User: What surface does this nanobody cover on its target, cysteine desulfurase from Aerococcus?

Target: MAYPKTAKLPGGAKVYQLHPDCKKYSLRDYHFAETKSGNFQYDQEVKPDFASARSVRLKITVDKELTGLKMNVTNQKGLKTVNVFKSDGMADFVEALDFILADMEKYQIIQVVSD

Starting nanobody: EVQLLESGGGEVQPGGSLRLSCAASGFTLSSYFMSWYRQAPGKQREWVSTISLGGGTFYAESVKGRFTISRDNAKNTLYLQMSSLRAEDTAVYYCAASKSLWGLSPSGSSSGNNYWGQGTLVTVKP

Modelled complex:
Amino acid sequence: MAYPKTAKLPGGAKVYQLHPDCKKYSLRDYHFAETKSGNFQYDQEVKPDFASARSVRLKITVDKELTGLKMNVTNQKGLKTVNVFKSDGMADFVEALDFILADMEKYQIIQVVSD
Amino acid sequence: EVQLLESGGGEVQPGGSLRLSCAASGFTLSSYFMSWYRQAPGKQREWVSTISLGGGTFYAESVKGRFTISRDNAKNTLYLQMSSLRAEDTAVYYCAASKSLWGLSPSGSSSGNNYWGQGTLVTVKP
Repeated sequence: MAYPKTAKLPGGAKVYQLHPDCKKYSLRDYHFAETKSGNFQYDQEVKPDFASARSVRLKITVDKELTGLKMNVTNQKGLKTVNVFKSDGMADFVEALDFILADMEKYQIIQVVSD
Repeated sequence: EVQLLESGGGEVQPGGSLRLSCAASGFTLSSYFMSWYRQAPGKQREWVSTISLGGGTFYAESVKGRFTISRDNAKNTLYLQMSSLRAEDTAVYYCAASKSLWGLSPSGSSSGNNYWGQGTLVTVKP
């Protein structure tokens, strides 16, 4: 029933928890979609720049009682986990993902508790 | 009915300044990644600047230090302060909203999660 209290991106060093002030309306405003079970799911394409044909998907799921979260990065089709922290050609994805996650922190969705 | 309405474009001399405005209606602009894009005749639309839901900003290299993106949440309005304008800044400037960073299409097509304004022309005289 409960999701893990902490999560990290595949291969990432930063550890996240839900922000203590995270509310259901904050999740909805940040475009998390409410599932039939009442959980909240963020699932958005992330490109390294506007014109890129390359993308990954950032997926974050929060349980309905706002106790925990899960995080993943997948390929464009959403089927296969991607580790953007491997060298060669993915640093621009790391930068874009870091920006979005830091923005979620400013919006009080998540917080860094360890890196 | 979502609308984005740009204004503030016009003619300006090199080195001059303009402030563009984008009034949003039908949604709360602070709940989106809000961006400015521009398109010169015969060229692809290019990204200029973005302000995130949390208020973080970033800029294309060609405009860093000269352009400042900002928003006024009470007026539901996005701004682009442009200074030190150059001839190569001549373009139609578009306001855009997206639920995600870089979620917009280069073609300017709207989708269910993305909105574009009609544009405002900025001309920097030679």

Advisor: It covers a helical patch bearing target Y30, F99, I100, D103 and Y107, the adjacent H31, and a strand and loop running from target Q44 to F50. Numbering is sequential along each chain, not an antibody scheme. All structures and binding outcomes here are computed predictions, with no measurements behind them.

User: What does W102R in CDR3 do?

Advisor: It is predicted to be strongly deleterious. W102 lies against target loop residues K47, P48, D49 and F50, while the arginine variant has no reliable placement. A flexible, charged chain probably replaces that broad ring poorly.

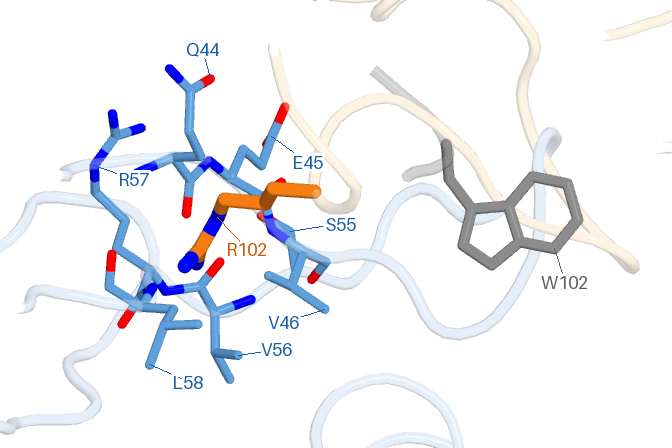
W102R overlaid on the baseline pose near target Q44, E45 and R57, with the old side chain gray, the new one orange and target residues blue. Each close-up shows one of several predicted models, with close polar atoms joined by dashes; some don't hold up in repeat predictions, and the text doesn't count them.

User: What about L53D with G55F in CDR2?

Advisor: Predicted binding is greatly reduced. L53 rests against target Y30 and Y107, and G55 grazes target D103. The variant's pose is uncertain; a carboxylate among aromatics or crowding by the new ring could be responsible.

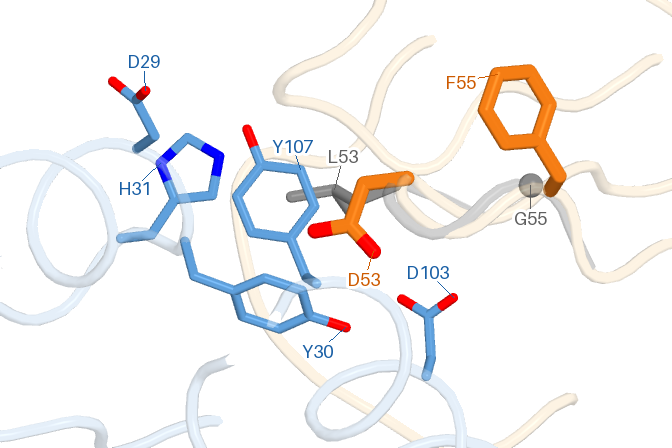
L53D and G55F overlaid on the baseline pose near target Y30, D103 and Y107.

User: And Y32S in CDR1 with S52N in CDR2?

Advisor: The pair comes out far behind in the prediction. Y32 contacts target H31, and S52 hydrogen-bonds to target D103. Either interaction might suffer, but no dependable complex emerges to show which.

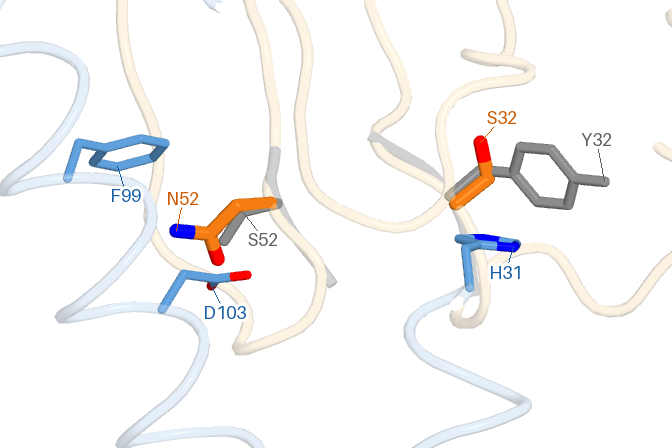
Y32S and S52N superimposed on the baseline pose beside target H31, F99 and D103.

User: How do S31R in CDR1 and S52R fare?

Advisor: The calculation strongly disfavors them. The backbone of S31 hydrogen-bonds to target H31, and S52 sits close to target D103. Arginine could complement that acid, but the variant docks unconvincingly, perhaps because of the added bulk.

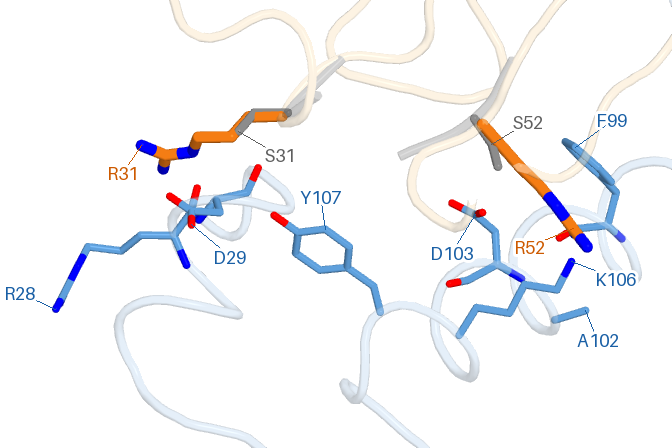
S31R and S52R overlaid on the baseline pose near target D29, F99 and D103.

User: What happens with W102Q and P106W in CDR3?

Advisor: Predicted binding drops sharply. Both original residues touch target F50, and the variant's contacts are uncertain. Removing one ring from the target loop and adding a bulky one nearby may each spoil the fit.

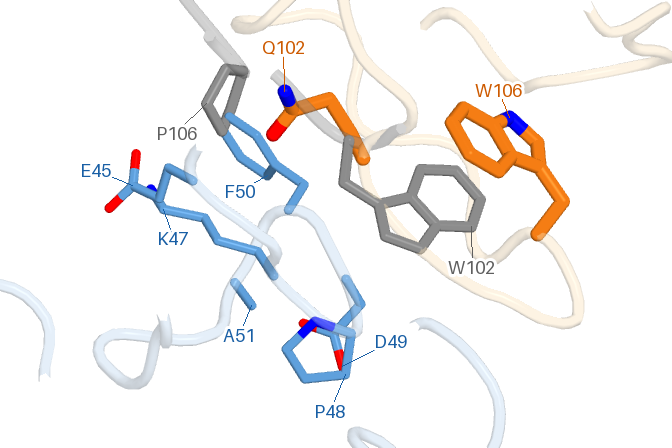
W102Q and P106W with target K47, P48, D49 and F50.

User: And G56F in CDR2 with W102K?

Advisor: This variant is predicted to be highly deleterious. G56 only brushes target D103 and K106, whereas W102 covers the target loop. Losing that aromatic cover is a plausible cause, though there is no trustworthy pose and G56F may contribute.

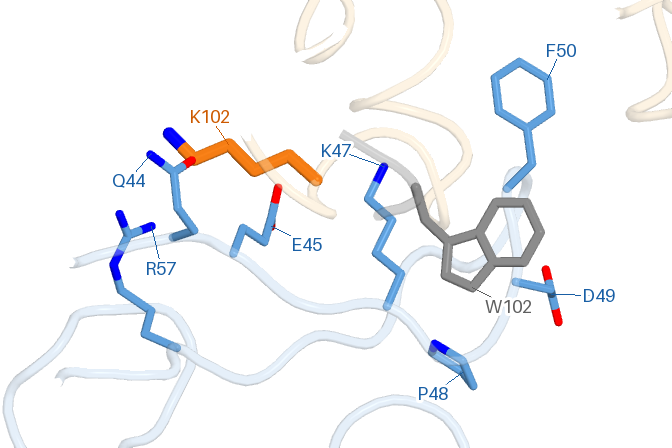
W102K superimposed on the baseline pose near target K47, P48, D49 and F50.

User: What about S31Y with G54A in CDR2?

Advisor: Predicted binding is improved, and this becomes the baseline. Y31 keeps the backbone hydrogen bond to target H31 and adds packing against target D29. A54 keeps its backbone bond to target D103 and reaches target K106, while binder F33 gains contact with target F99. Both edits seem to add surface without sacrificing hydrogen bonds, so neither takes sole credit.

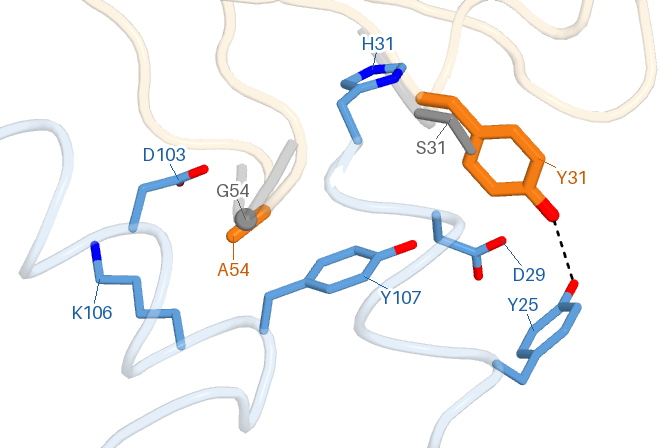
S31Y and G54A with target D29, H31, D103 and K106.

User: What does W102Y do on that baseline?

Advisor: It comes out behind in the prediction. Tyrosine retains target K47 and D49 but misses F50, and binder L104 loses both its contact with target F50 and its backbone bond to target K47. In this setting, the smaller ring appears to support the loop contacts less well.

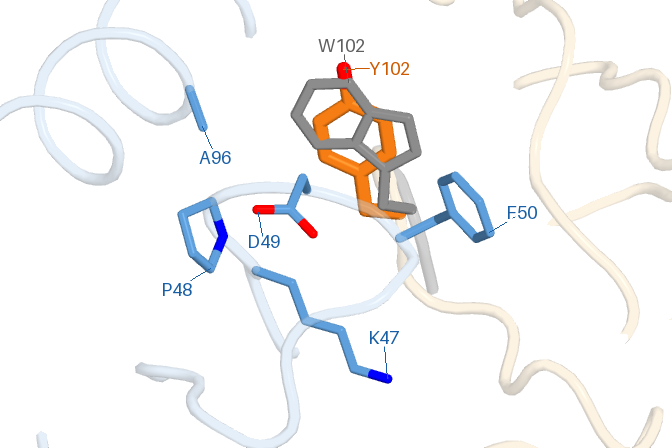
W102Y beside target K47, P48, D49 and F50.

User: How about A54N with K99R in CDR3?

Advisor: They are heavily disfavored by the calculation. A54 fits against target D103 and K106, and K99 against target H31. The variant cannot be placed reliably; either larger side chain might crowd its site.

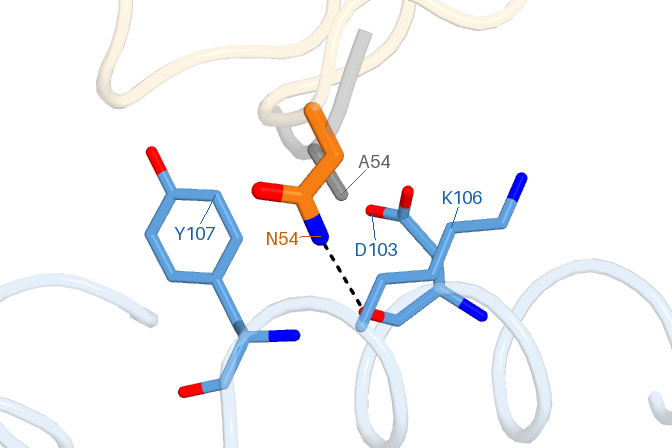
A54N with target D103, K106 and Y107.

User: And F33H in CDR1 with S52Y?

Advisor: Predicted binding is much reduced. F33 and S52 both touch target F99, with S52 also bonding to target D103. Polar groups on the new rings may suit this hydrophobic spot poorly, but no credible pose confirms that.

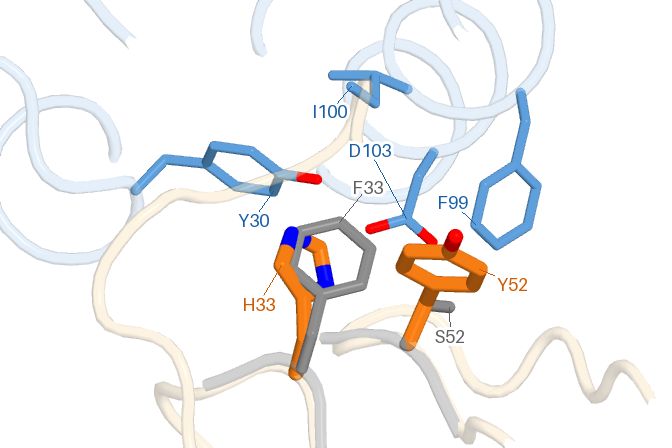
F33H and S52Y overlaid on the baseline pose near target F99, I100 and D103.

User: What about S52F alone?

Advisor: It is predicted to be deleterious. Phenylalanine trades the serine's hydrogen bond for packing across target F99, I100 and D103, and the backbones of binder L53 and G56 now bond to that aspartate. However, binder Y31, F33 and S100 lose target D29, F99 and Q44, respectively, which may outweigh the gains.

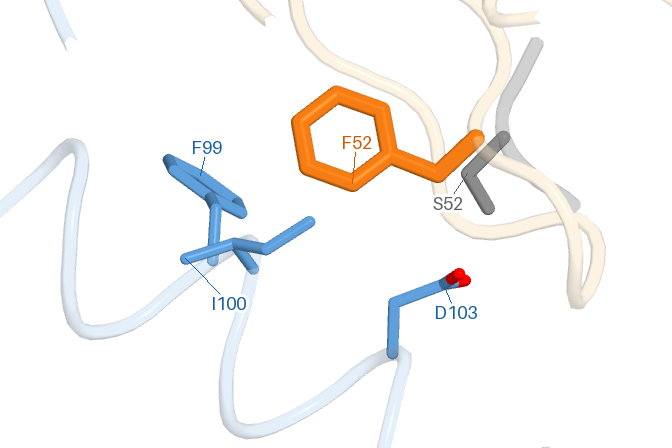
S52F with target F99, I100 and D103.

User: How does G56V fare?

Advisor: The calculation favors it, so it joins the baseline. Glycine has no consistent target contact here, whereas valine reaches target F99. A small branched hydrocarbon plausibly helps by covering more of that ring.

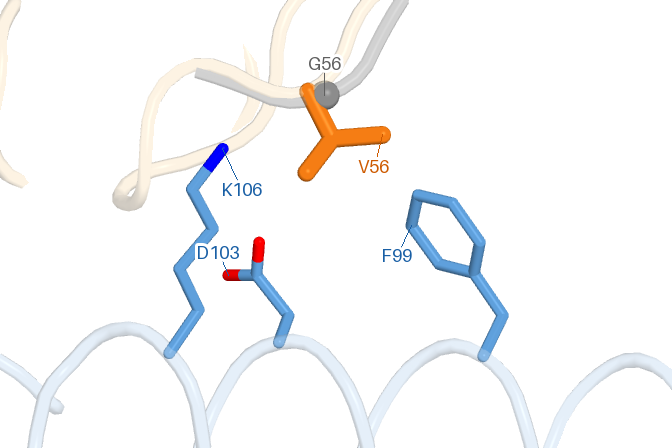
G56V with target F99, D103 and K106.

User: What does S52F do with V56 present?

Advisor: It is predicted to be roughly neutral, and the baseline keeps S52. The ring again exchanges a hydrogen bond for packing on target F99, I100 and D103, and binder L53 gains a backbone bond to that aspartate. Losses elsewhere may cancel this: binder Y32 leaves target H31, and binder S100 loses its bond to the backbone of target E45.

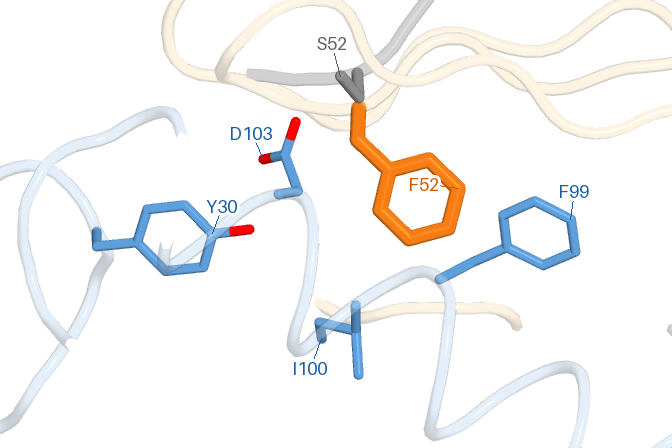
S52F among target Y30, F99, I100 and D103.

User: And A54N with K99T?

Advisor: This pair falls far behind in the prediction. In the baseline, A54 meets target D103 and K106, and K99 meets target H31 and Q44. The variant has no settled pose. Asparagine may be too large, or threonine too short.

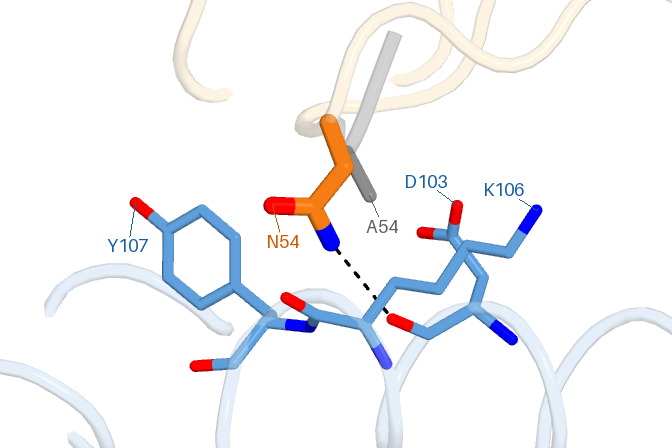
A54N beside target D103, K106 and Y107.

User: What about L53Y with W102E?

Advisor: Predicted binding is severely reduced. L53 contacts target Y30 and Y107, where tyrosine may be too bulky, and glutamate would replace the ring of W102 with negative charge near target D49. Without a reliable complex, both explanations remain inferences.

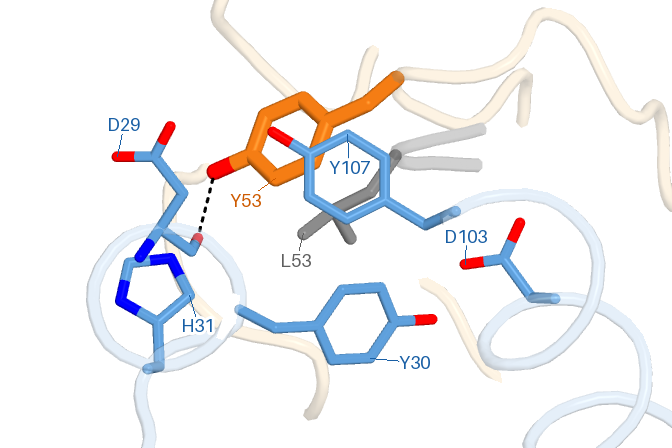
L53Y with target Y30, D103 and Y107.

User: How do F58I in CDR2 and W102Y fare together?

Advisor: They come out ahead in the prediction, and both enter the baseline. I58 keeps the contact with target F99, Y102 spans target K47 through F50 as tryptophan does, and binder S52 adds packing against target D103. Since W102Y alone is disfavored on an earlier baseline, its effect may depend on I58 or V56. These similar contacts do not readily explain the gain.

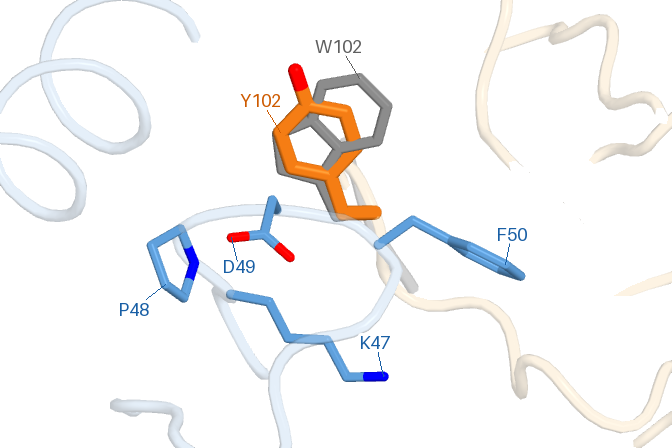
W102Y with target K47, P48, D49 and F50.

User: And S52F with L104V in CDR3?

Advisor: The combination is predicted to be beneficial and becomes the baseline. F52 adds target I100 to its neighbors, and the serine's bond to target D103 gives way to backbone bonds from binder L53 and G55. V104 still touches target F50 but lacks the backbone bond to target K47, while binder F33 and V56 leave target F99. The ring's value seems to depend on its surroundings, although L104V could also supply the gain.

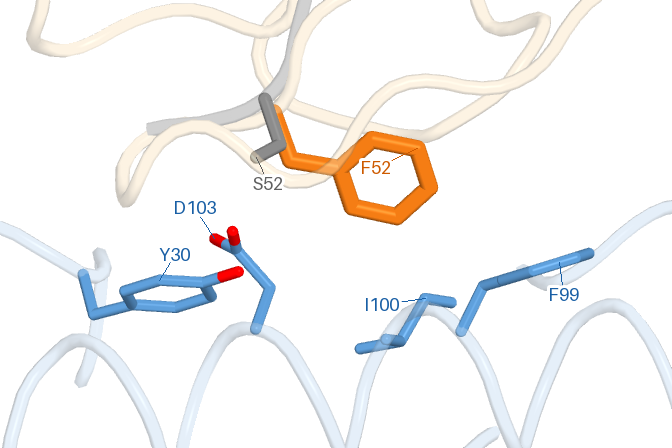
S52F beside target Y30, F99, I100 and D103.

User: What about A54Q with K99N?

Advisor: The calculation strongly disfavors this variant. A54 now nestles against target D103, K106 and Y107, and K99 still touches target H31. No convincing pose results. Glutamine may overfill the alanine's space, or asparagine may lack the lysine's reach.

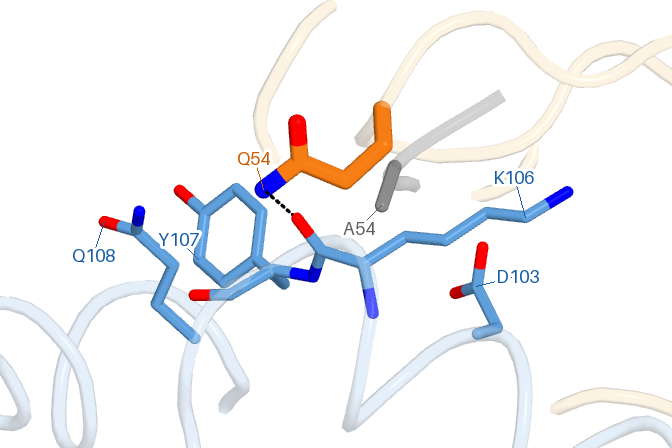
A54Q with target D103, K106 and Y107.

User: Which design is best overall?

Advisor: The one carrying S31Y, S52F, G54A, G56V, F58I, W102Y and L104V. Its predicted binding is greatly improved over the start, and its interface is modelled with confidence.

Final sequence: EVQLLESGGGEVQPGGSLRLSCAASGFTLSYYFMSWYRQAPGKQREWVSTIFLAGVTIYAESVKGRFTISRDNAKNTLYLQMSSLRAEDTAVYYCAASKSLYGVSPSGSSSGNNYWGQGTLVTVKP

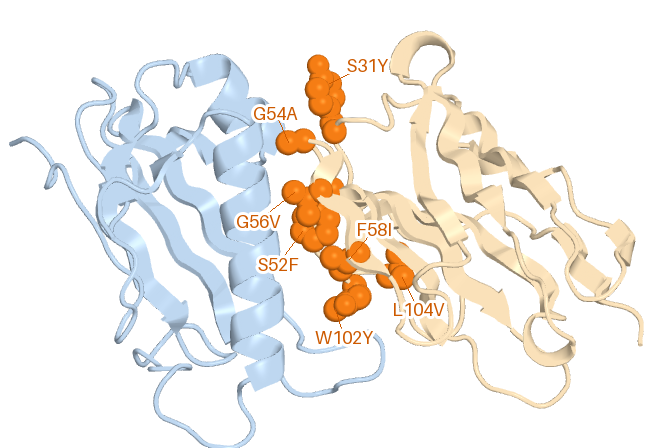
The whole final complex, with the target pale blue, the binder pale orange and side chains that differ from the start as orange spheres.

User: What does this target want from a binder?

Advisor: The predictions favor hydrophobic cover over target F99 and I100, supplied by binder F52, I58 and L101, with binder L53 against target Y30. Target D103 takes hydrogen bonds from the backbone of binder residues 53 to 56, where compact alanine at 54 and valine at 56 fit. Phenylalanine at 52 is favored only in combination with other edits.

At the target loop from K47 to F50, they favor an aromatic at binder position 102, tryptophan or tyrosine depending on context, with binder Y37, V104, P106 and W116 gathered around target F50. Binder Y31 and K99 engage target H31.

They argue against charged or nonaromatic polar residues at binder position 102. Variants with asparagine, arginine or tyrosine at 52, aspartate or tyrosine at 53, or an amide at 54 alongside replacement of K99 also fall far behind in the prediction, though those paired edits leave individual blame unresolved.